# Editing a nanobody against a MafI family immunity protein

Our target was a MafI family immunity protein from Bradyrhizobium, possibly just one domain of it.

Target sequence: MAIDRAVLWRQLKEGLTHLLDSMAPQLAAEDRKLVMEFIDNREFGLALEWLHSVIAEKNLRPSASEASEIQRLAALMHIELP

Starting nanobody, numbered sequentially along the chain: QVQLVESGGGLVQAGGSLRLSCAASGRTSSIVLTGWFRQAPGKEREFVAAIRSDGGITYYADSVKGRFTISRDNAKNTVYLQMNSLKPEDTAVYYCAAFAYEYSGGTRRLNDYWGQGTQVTVSS

The predicted pose of the binder on its target:
């Protein structure tokens, strides 16, 4: 039923960090740094939403596994990505 | 929804200072993050600084840390960017952006709202 908050936060932090590391070659350093600062401040929703907007604005090309992870993380947080 | 009006841009000599303002109106209670972005001719728009609506946590691009300060006046629904020690490379159109949550059907969505931009020109 309910996932303990600490377990959920660990899952989100690990997933977002791995996703960010995987996408790092396509990201400007400033974008990568800001997303990591959101993660470090437990702003997991903003981290994902920001990364997604950068992907769209700068026409980045996530792999199939990266795209799937973006959707999985959005679902965990009940976030709609435009 | 949310409307943003920027002001405070202009021409300044290198080493000088400017203060930009971004006044928000409309559904301002839904804003979770307000920030400044800039775009120089022929370059992509880049992040400059942002401030959280709650807690006031601030974020800065490395290129402006120590020189620029973002702040907010909650009574005026206004966010400021104090720009000190300006360099010619800071020349750009500066945009204010607000990021606000919208809820529907048990999910949330982050919407972005943008001002029209204000020109900052730093001469050597």
């Amino acid at each position: 039923m309910a996932i303990d908050r600490a377990v959920l936060w660990r899952q989100l932090k690990e997933g977002l960090t791995h996703l960010l590391d995987s996408m790092a070659p396509q990201l400007a350093a400033e974008d990568r740094k800001l997303v990591m600062e959101f993660i470090d401040n437990r702003e997991f929703g903003l981290a994902l939403e920001w990364l997604h907007s950068v992907i769209a604005e700068k026409n980045l090309r996530p792999s199939a596994s990266e795209a799937s992870e973006i959707q999985r993380l959005a679902a965990l947080m009940h976030i709609e990505l435009p | 929804q949310v409307q943003l009006v920027e002001s405070g841009g202009g021409l300044v000599q290198a080493g000088g200072s400017l203060r930009l303002s971004c006044a928000a109106s409309g559904r301002t209670s839904s804003i979770v993050l307000t920030g400044w972005f800039r775009q120089a001719p022929g370059k992509e728009r880049e992040f400059v600084a942002a401030i959280r609506s709650d807690g006031g946590i601030t974020y800065y691009a490395d290129s402006v840390k120590g020189r620029f300060t973002i702040s907010r006046d909650n009574a005026k629904n206004t966010v400021y960017l104090q720009m000190n020690s300006l360099k010619p490379e800071d020349t750009a159109v500066y945009y204010c952006a607000a990021f606000a949550y919208e809820y529907s059907g048990g999910t949330r969505r982050l919407n972005d709202y943008w001002g029209q931009g204000t020109q900052v020109t730093v001469s050597s």

Every structure and effect you will meet here came from comparing computer predictions, and nothing was measured.

## Y101Q

Let's begin in CDR3 with Y101Q, which sent computed binding sharply down. The binder's Tyr101 had only grazed the target's Leu46 and Glu49, yet with glutamine the complex could not be modelled with confidence. Such light contact hardly explains the loss, so perhaps the ring supported the loop itself.

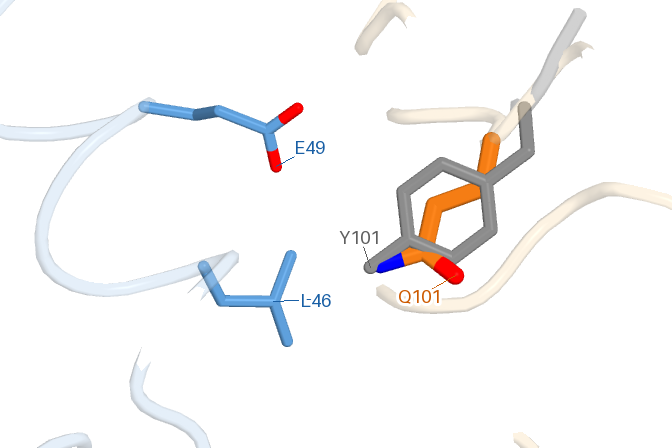
Y101Q near the target's Leu46 and Glu49, with the old side chain gray, the new one orange and target residues blue. Only one of the repeated predictions is pictured each time, with dashes for its possible hydrogen bonds; the text counts only contacts that most of the models share.

## L33I

The CDR1 mutant L33I ranked far lower than the parent sequence. The binder's Leu33 had rested against the target's Trp50, while isoleucine gave no reliable binding arrangement. Both side chains are hydrophobic and equal in size, but isoleucine branches closer to the backbone, which suggests that shape mattered here.

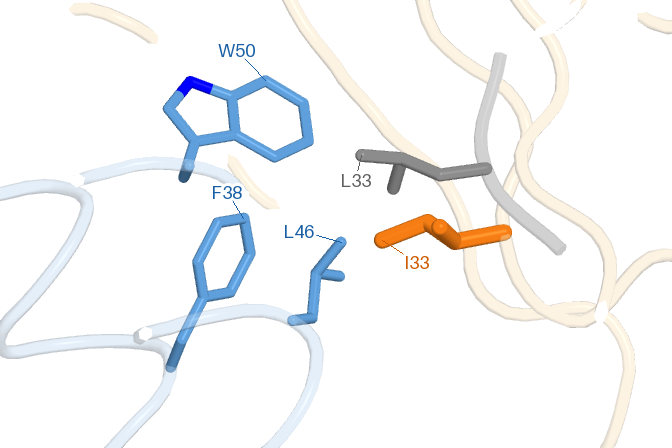
L33I with the target's Phe38, Leu46 and Trp50.

## G106R

With G106R, in CDR3, computed binding went up. Arginine only brushed the target's His78, just as glycine had, and a salt bridge from the binder's Arg45 to the target's Glu57 disappeared. The contacts don't account for the gain, though replacing a flexible glycine may have steadied the loop. This mutant became the parent sequence.

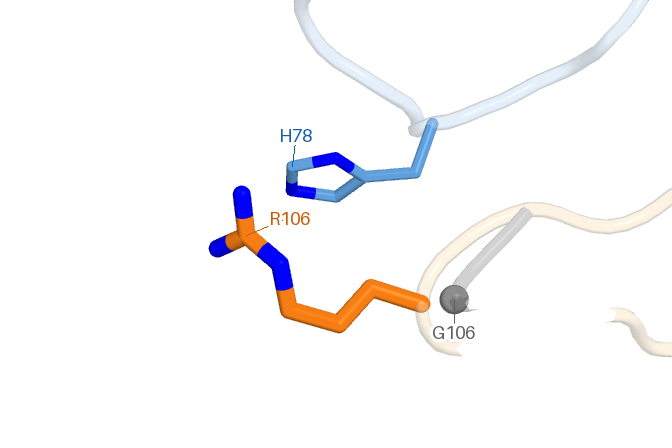
G106R beside the target's His78.

## R109Q

R109Q, further along CDR3, made a much poorer predicted binder. The binder's Arg109 had lain against the target's Glu80, and with glutamine the prediction settled on no convincing complex. Glutamine is polar but neutral, so we might suspect that this acidic neighbor favored a positive charge.

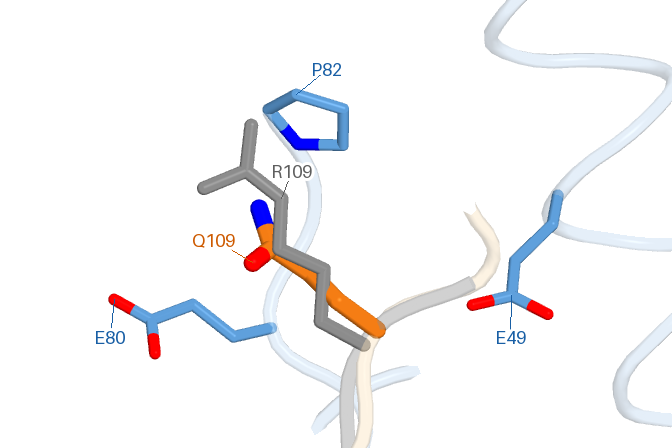
R109Q with the target's Glu49, Glu80 and Pro82.

## Y59F

The CDR2 edit Y59F ranked lower. Phenylalanine covered the target's Leu34, Glu37 and Phe38, as tyrosine had. Elsewhere, the binder's Arg45 regained its salt bridge and its Phe47 met the target's Trp50, but its Arg109 left the target's Glu80. The missing hydroxyl may have suited this partly polar surface, although no hydrogen bond was seen to break.

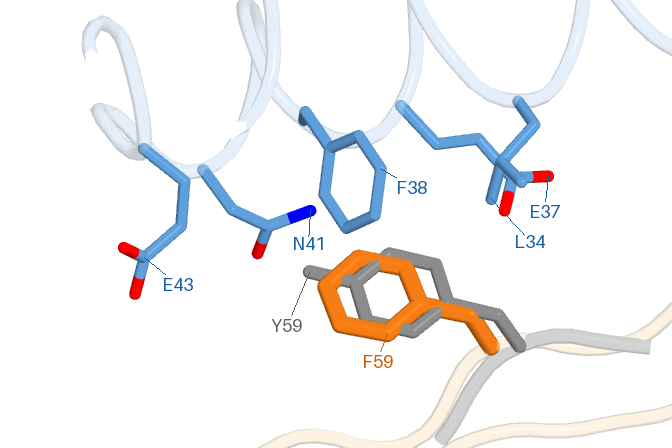
Y59F with the target's Leu34, Glu37, Phe38, Asn41 and Glu43.

## R52N

R52N, also in CDR2, gave a better predicted binder. The binder's Arg52 had pressed against the target's Glu43 in a salt bridge, whereas asparagine hardly reached it. Meanwhile the binder's Val32 settled onto the target's Leu46, and its Arg45 paired with the target's Glu57 again. Perhaps the shorter side chain let the nanobody seat itself better. We carried this edit forward.

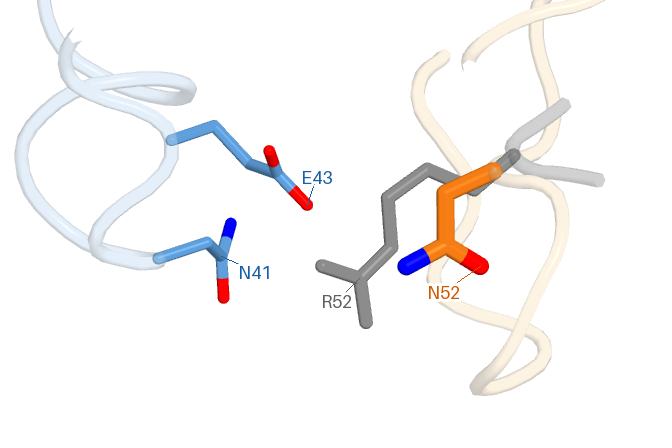
R52N near the target's Asn41 and Glu43.

## R108S

Computed binding fell steeply with the CDR3 edit R108S. The binder's Arg108 had formed backbone-to-backbone hydrogen bonds with the target's His78 and Glu80 while lying against its Ile79. Serine kept those bonds but lost the packing. Apparently the backbone pairing was not enough without a long side chain to cover the isoleucine.

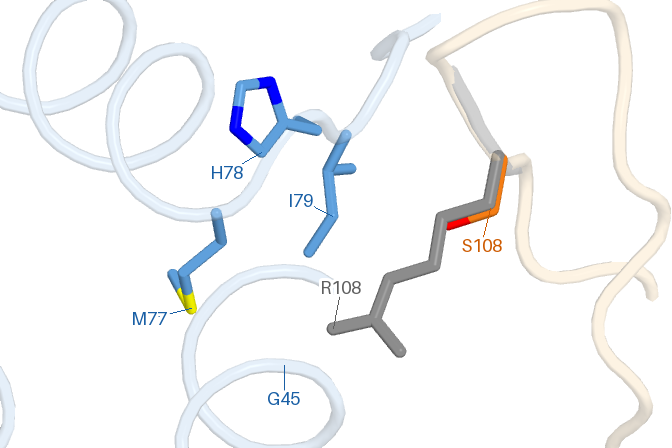
R108S with the target's Gly45, Met77, His78 and Ile79.

## L33E and R106L

Together, L33E in CDR1 and R106L in CDR3 ranked far lower. In the parent sequence, Leu33 now sat against the target's Phe38 and Leu46, and Arg106 skimmed the target's His78. The mutant had no dependable placement on the target. Burying a charged glutamate in a hydrophobic patch would be costly, but this pair alone could not tell us which edit was responsible.

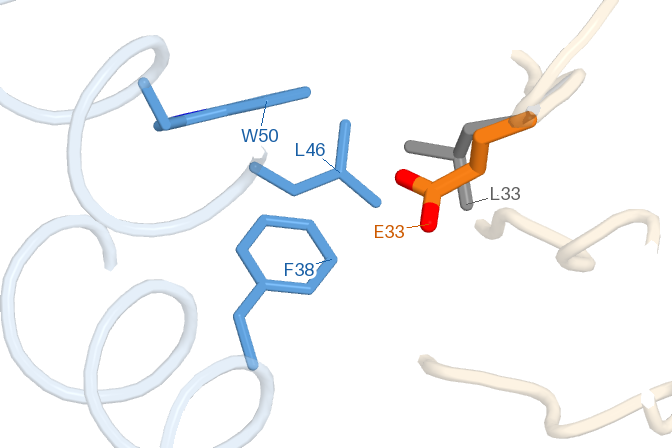
L33E, laid onto the earlier design's pose, with the target's Phe38, Leu46 and Trp50.

## Y59F

On the parent sequence that now carried Asn52, Y59F was a much poorer predicted binder. The ring still met the target's Leu34, Glu37 and Phe38, and the binder's Asn52 gained a hydrogen bond to the target's Glu43. However, the binder's Arg45 lost its salt bridge, and its Asp62 no longer leaned on the target's Lys33. Tyrosine was thus preferred in both backgrounds, possibly because its hydroxyl helped position the surrounding interface.

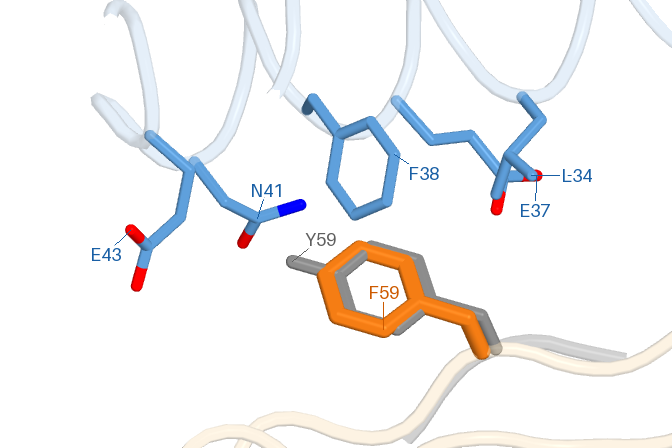
Y59F in the Asn52 background, with the target's Leu34, Glu37, Phe38, Asn41 and Glu43.

## E102Y and N111F

The CDR3 pair E102Y and N111F ranked higher. Neither position touched the target steadily, before or after. The binder even gave up Val32's packing on the target's Leu46 and a backbone hydrogen bond from Leu110 to the target's Glu49. Contacts therefore leave the gain unexplained. The rings may have supported the loop, or losing a negative charge may have helped near an acidic surface. We can't credit either edit alone, and both joined the parent sequence.

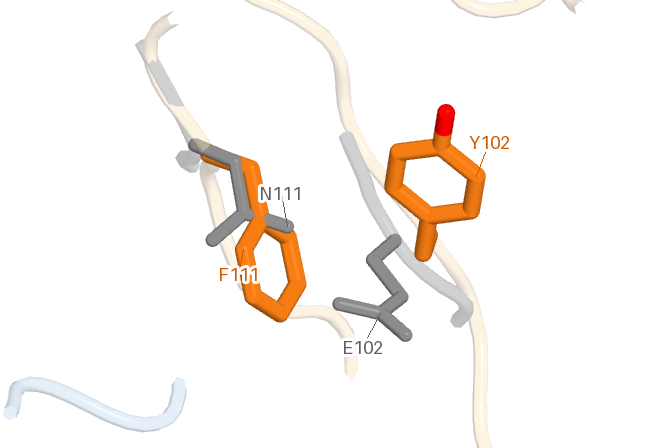
E102Y and N111F, with no target residue close enough to be drawn.

## G55S

G55S, in CDR2, left computed binding about the same. Neither glycine nor serine made lasting contact with the target. The binder's Asn52 picked up a hydrogen bond to the target's Glu43, without evident benefit, and the parent sequence kept Gly55.

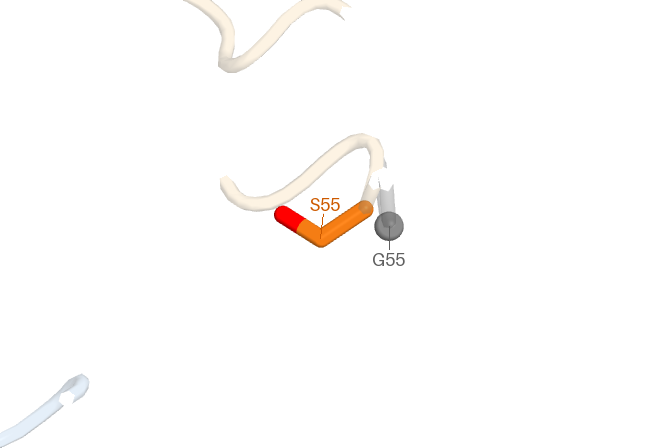
G55S, with no target residue near enough to show.

## R109H

Back in CDR3, R109H ranked far below the parent sequence. Histidine preserved arginine's packing against the target's Glu80 and even added a hydrogen bond to it. But histidine is shorter and mostly uncharged at neutral pH. As with glutamine, we can infer that a polar group was no substitute for a long, positive side chain.

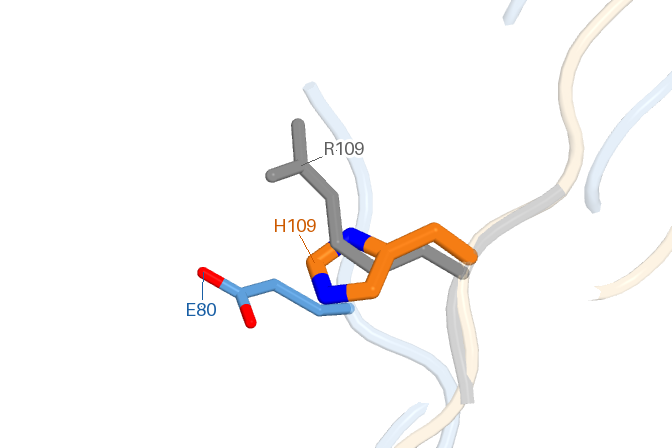
R109H beside the target's Glu80.

## D54G

The ranking hardly moved with D54G. This CDR2 position had no consistent contact with the target as either aspartate or glycine, which may be why its side chain was dispensable. The edit was not kept.

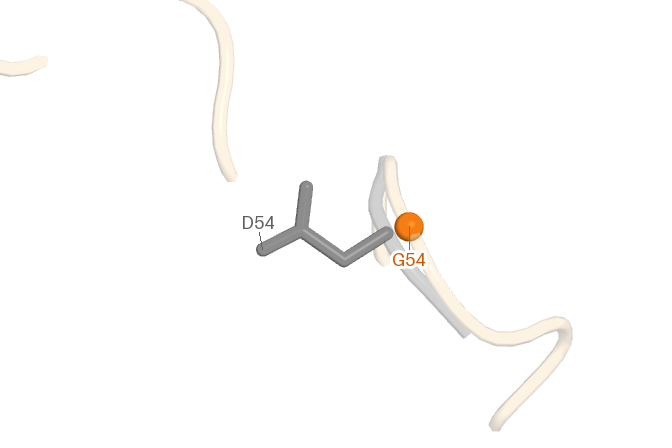
D54G, with no target residue within drawing range.

## V32I and N52R

Computed binding went down when V32I in CDR1 was combined with N52R in CDR2. Isoleucine packed against the target's Leu46, which valine had only grazed, and arginine restored the salt bridge to the target's Glu43. The binder's Lys65 and Arg109 also gained contacts, with the target's Glu37 and Pro82 respectively. Yet the binder's Leu33 came off the target's Leu46, and its Ile57 off the target's Asn41. This fitted the earlier preference for Asn52, though Ile32 may also have crowded its neighbor.

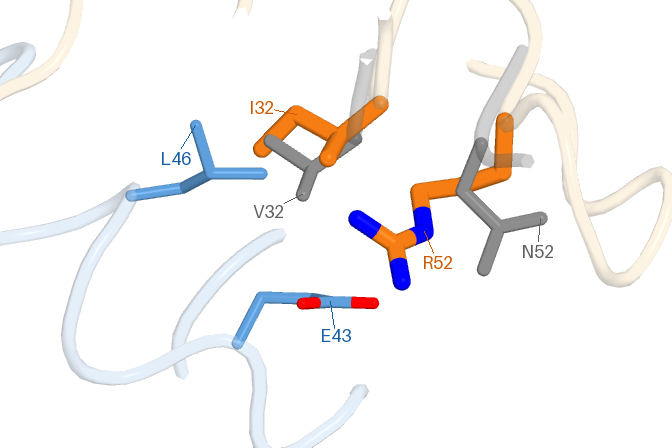
N52R and V32I with the target's Glu43 and Leu46.

## T107K

The CDR3 mutant T107K was about as good a predicted binder as the parent sequence. The binder's Thr107 had nestled against the target's His78 and Glu80, hydrogen bonding to the latter, while lysine merely brushed His78. Either those contacts contributed little or the added positive charge made up for them. Thr107 stayed.

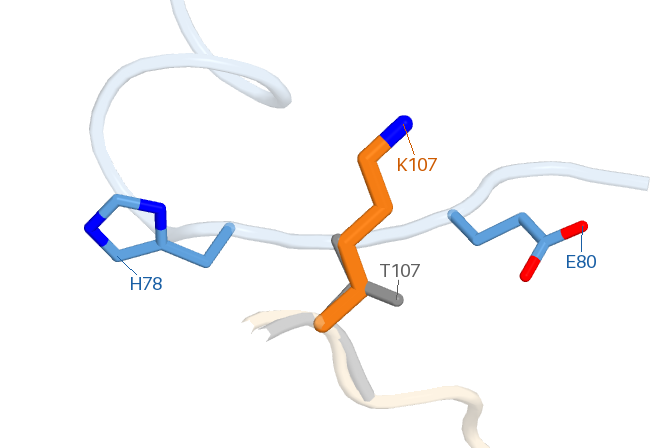
T107K with the target's His78 and Glu80.

## R106L

On its own, R106L ranked level with the parent sequence, which kept its arginine. Both residues made only glancing contact with the target's His78. So the earlier gain at this CDR3 position probably came from replacing glycine, with no need for a charge. The result also pointed to L33E as the likely cause of that double mutant's fall, although the background had since changed.

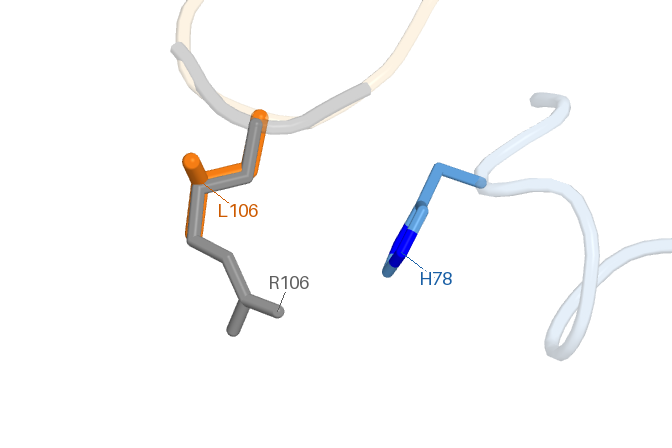
R106L beside the target's His78.

## R109K

With R109K, computed binding was essentially unchanged. Lysine touched the target's Glu80 more lightly than arginine had, and the binder's Tyr101 moved against the target's Glu49 and Ile79. Of the replacements tried at this CDR3 position, only the positively charged one was tolerated, suggesting that charge counted for more than close contact. We kept Arg109.

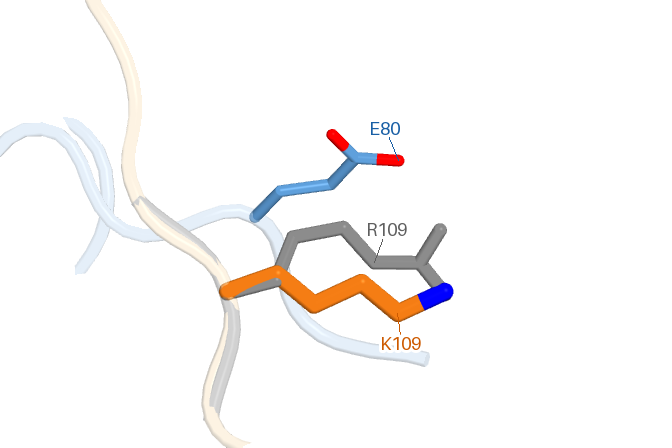
R109K beside the target's Glu80.

## L110W

Next door in CDR3, L110W produced a poorer predicted binder. Tryptophan lay against the target's Leu46 and Glu49, as leucine had. The binder's Tyr101 even gained packing on the target's Glu49 and a hydrogen bond to the backbone of its Gly45. Those contacts don't explain the decline, but the large ring may have fitted awkwardly where leucine sufficed.

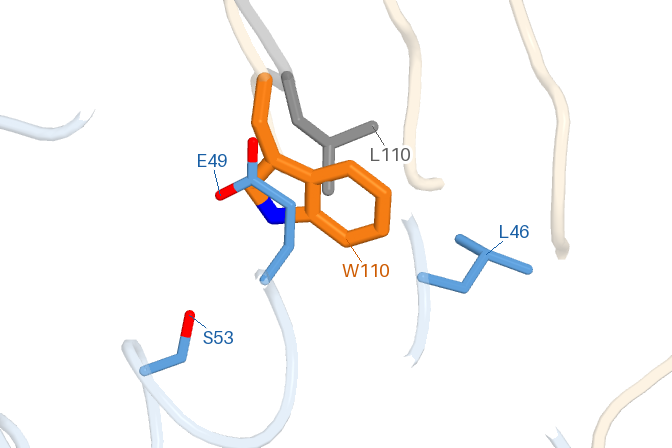
L110W with the target's Leu46, Glu49 and Ser53.

## Y101S

Y101S brought a large drop in computed binding. The binder's Tyr101 had lightly touched the target's Gly45, Leu46, Glu49 and Ile79, and serine left no trustworthy complex. Serine offers a hydroxyl but, like glutamine, no ring. The likeliest reading is that aromatic bulk helped hold CDR3 in shape.

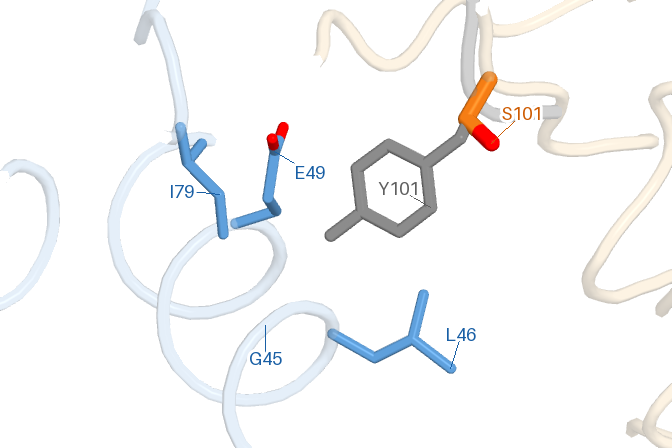
Y101S with the target's Gly45, Leu46, Glu49 and Ile79.

## What this target wants from a binder

The best design carried R52N, E102Y, G106R and N111F. It ranked far higher than the starting nanobody, and its interface was predicted with confidence.

Final sequence: QVQLVESGGGLVQAGGSLRLSCAASGRTSSIVLTGWFRQAPGKEREFVAAINSDGGITYYADSVKGRFTISRDNAKNTVYLQMNSLKPEDTAVYYCAAFAYYYSGRTRRLFDYWGQGTQVTVSS

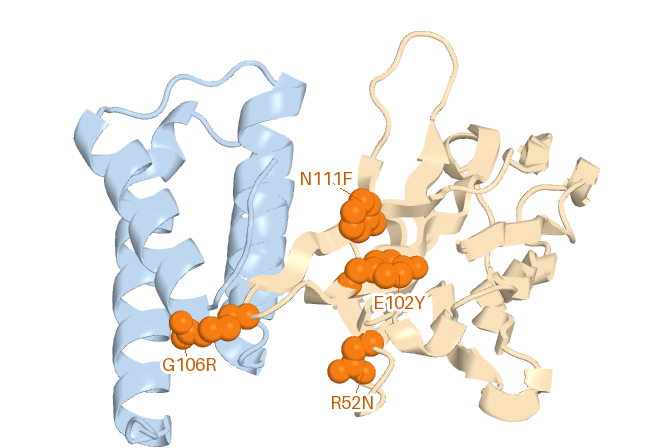
The whole final complex, with the target pale blue, the binder pale orange and the side chains that differ from the start as orange spheres.

So what should you take away? On the target's helices, the predictions favored well-fitted hydrophobic side chains: the binder's Leu33 against Phe38 and Leu46, its Leu110 against Leu46 and Glu49, and its Tyr59, hydroxyl included, across Leu34, Glu37 and Phe38. Other binder residues filled out the modelled interface but were never edited. Phe37 and Phe99 met the target's Trp50, Phe47 its Leu34 and Ile57 its Asn41, while Asp62 formed a salt bridge with its Lys33.

Along the target's loop from His78 to Glu80, the predictions favored arginine at binder position 108, supplying both backbone hydrogen bonds and packing, and arginine or lysine at 109. They also favored keeping the binder's Tyr101, placing asparagine at 52, replacing glycine at 106, and adding Tyr102 and Phe111 as a pair. Binder positions 54, 55 and 107 tolerated the edits tried.

The predictions argued against isoleucine and probably glutamate at binder position 33, phenylalanine at 59, smaller polar residues at 101 or 108, neutral ones at 109, and tryptophan at 110. Above all, they gave no automatic reward for an extra salt bridge or hydrogen bond, and seemed to favor side chains that preserved the fit of the whole interface.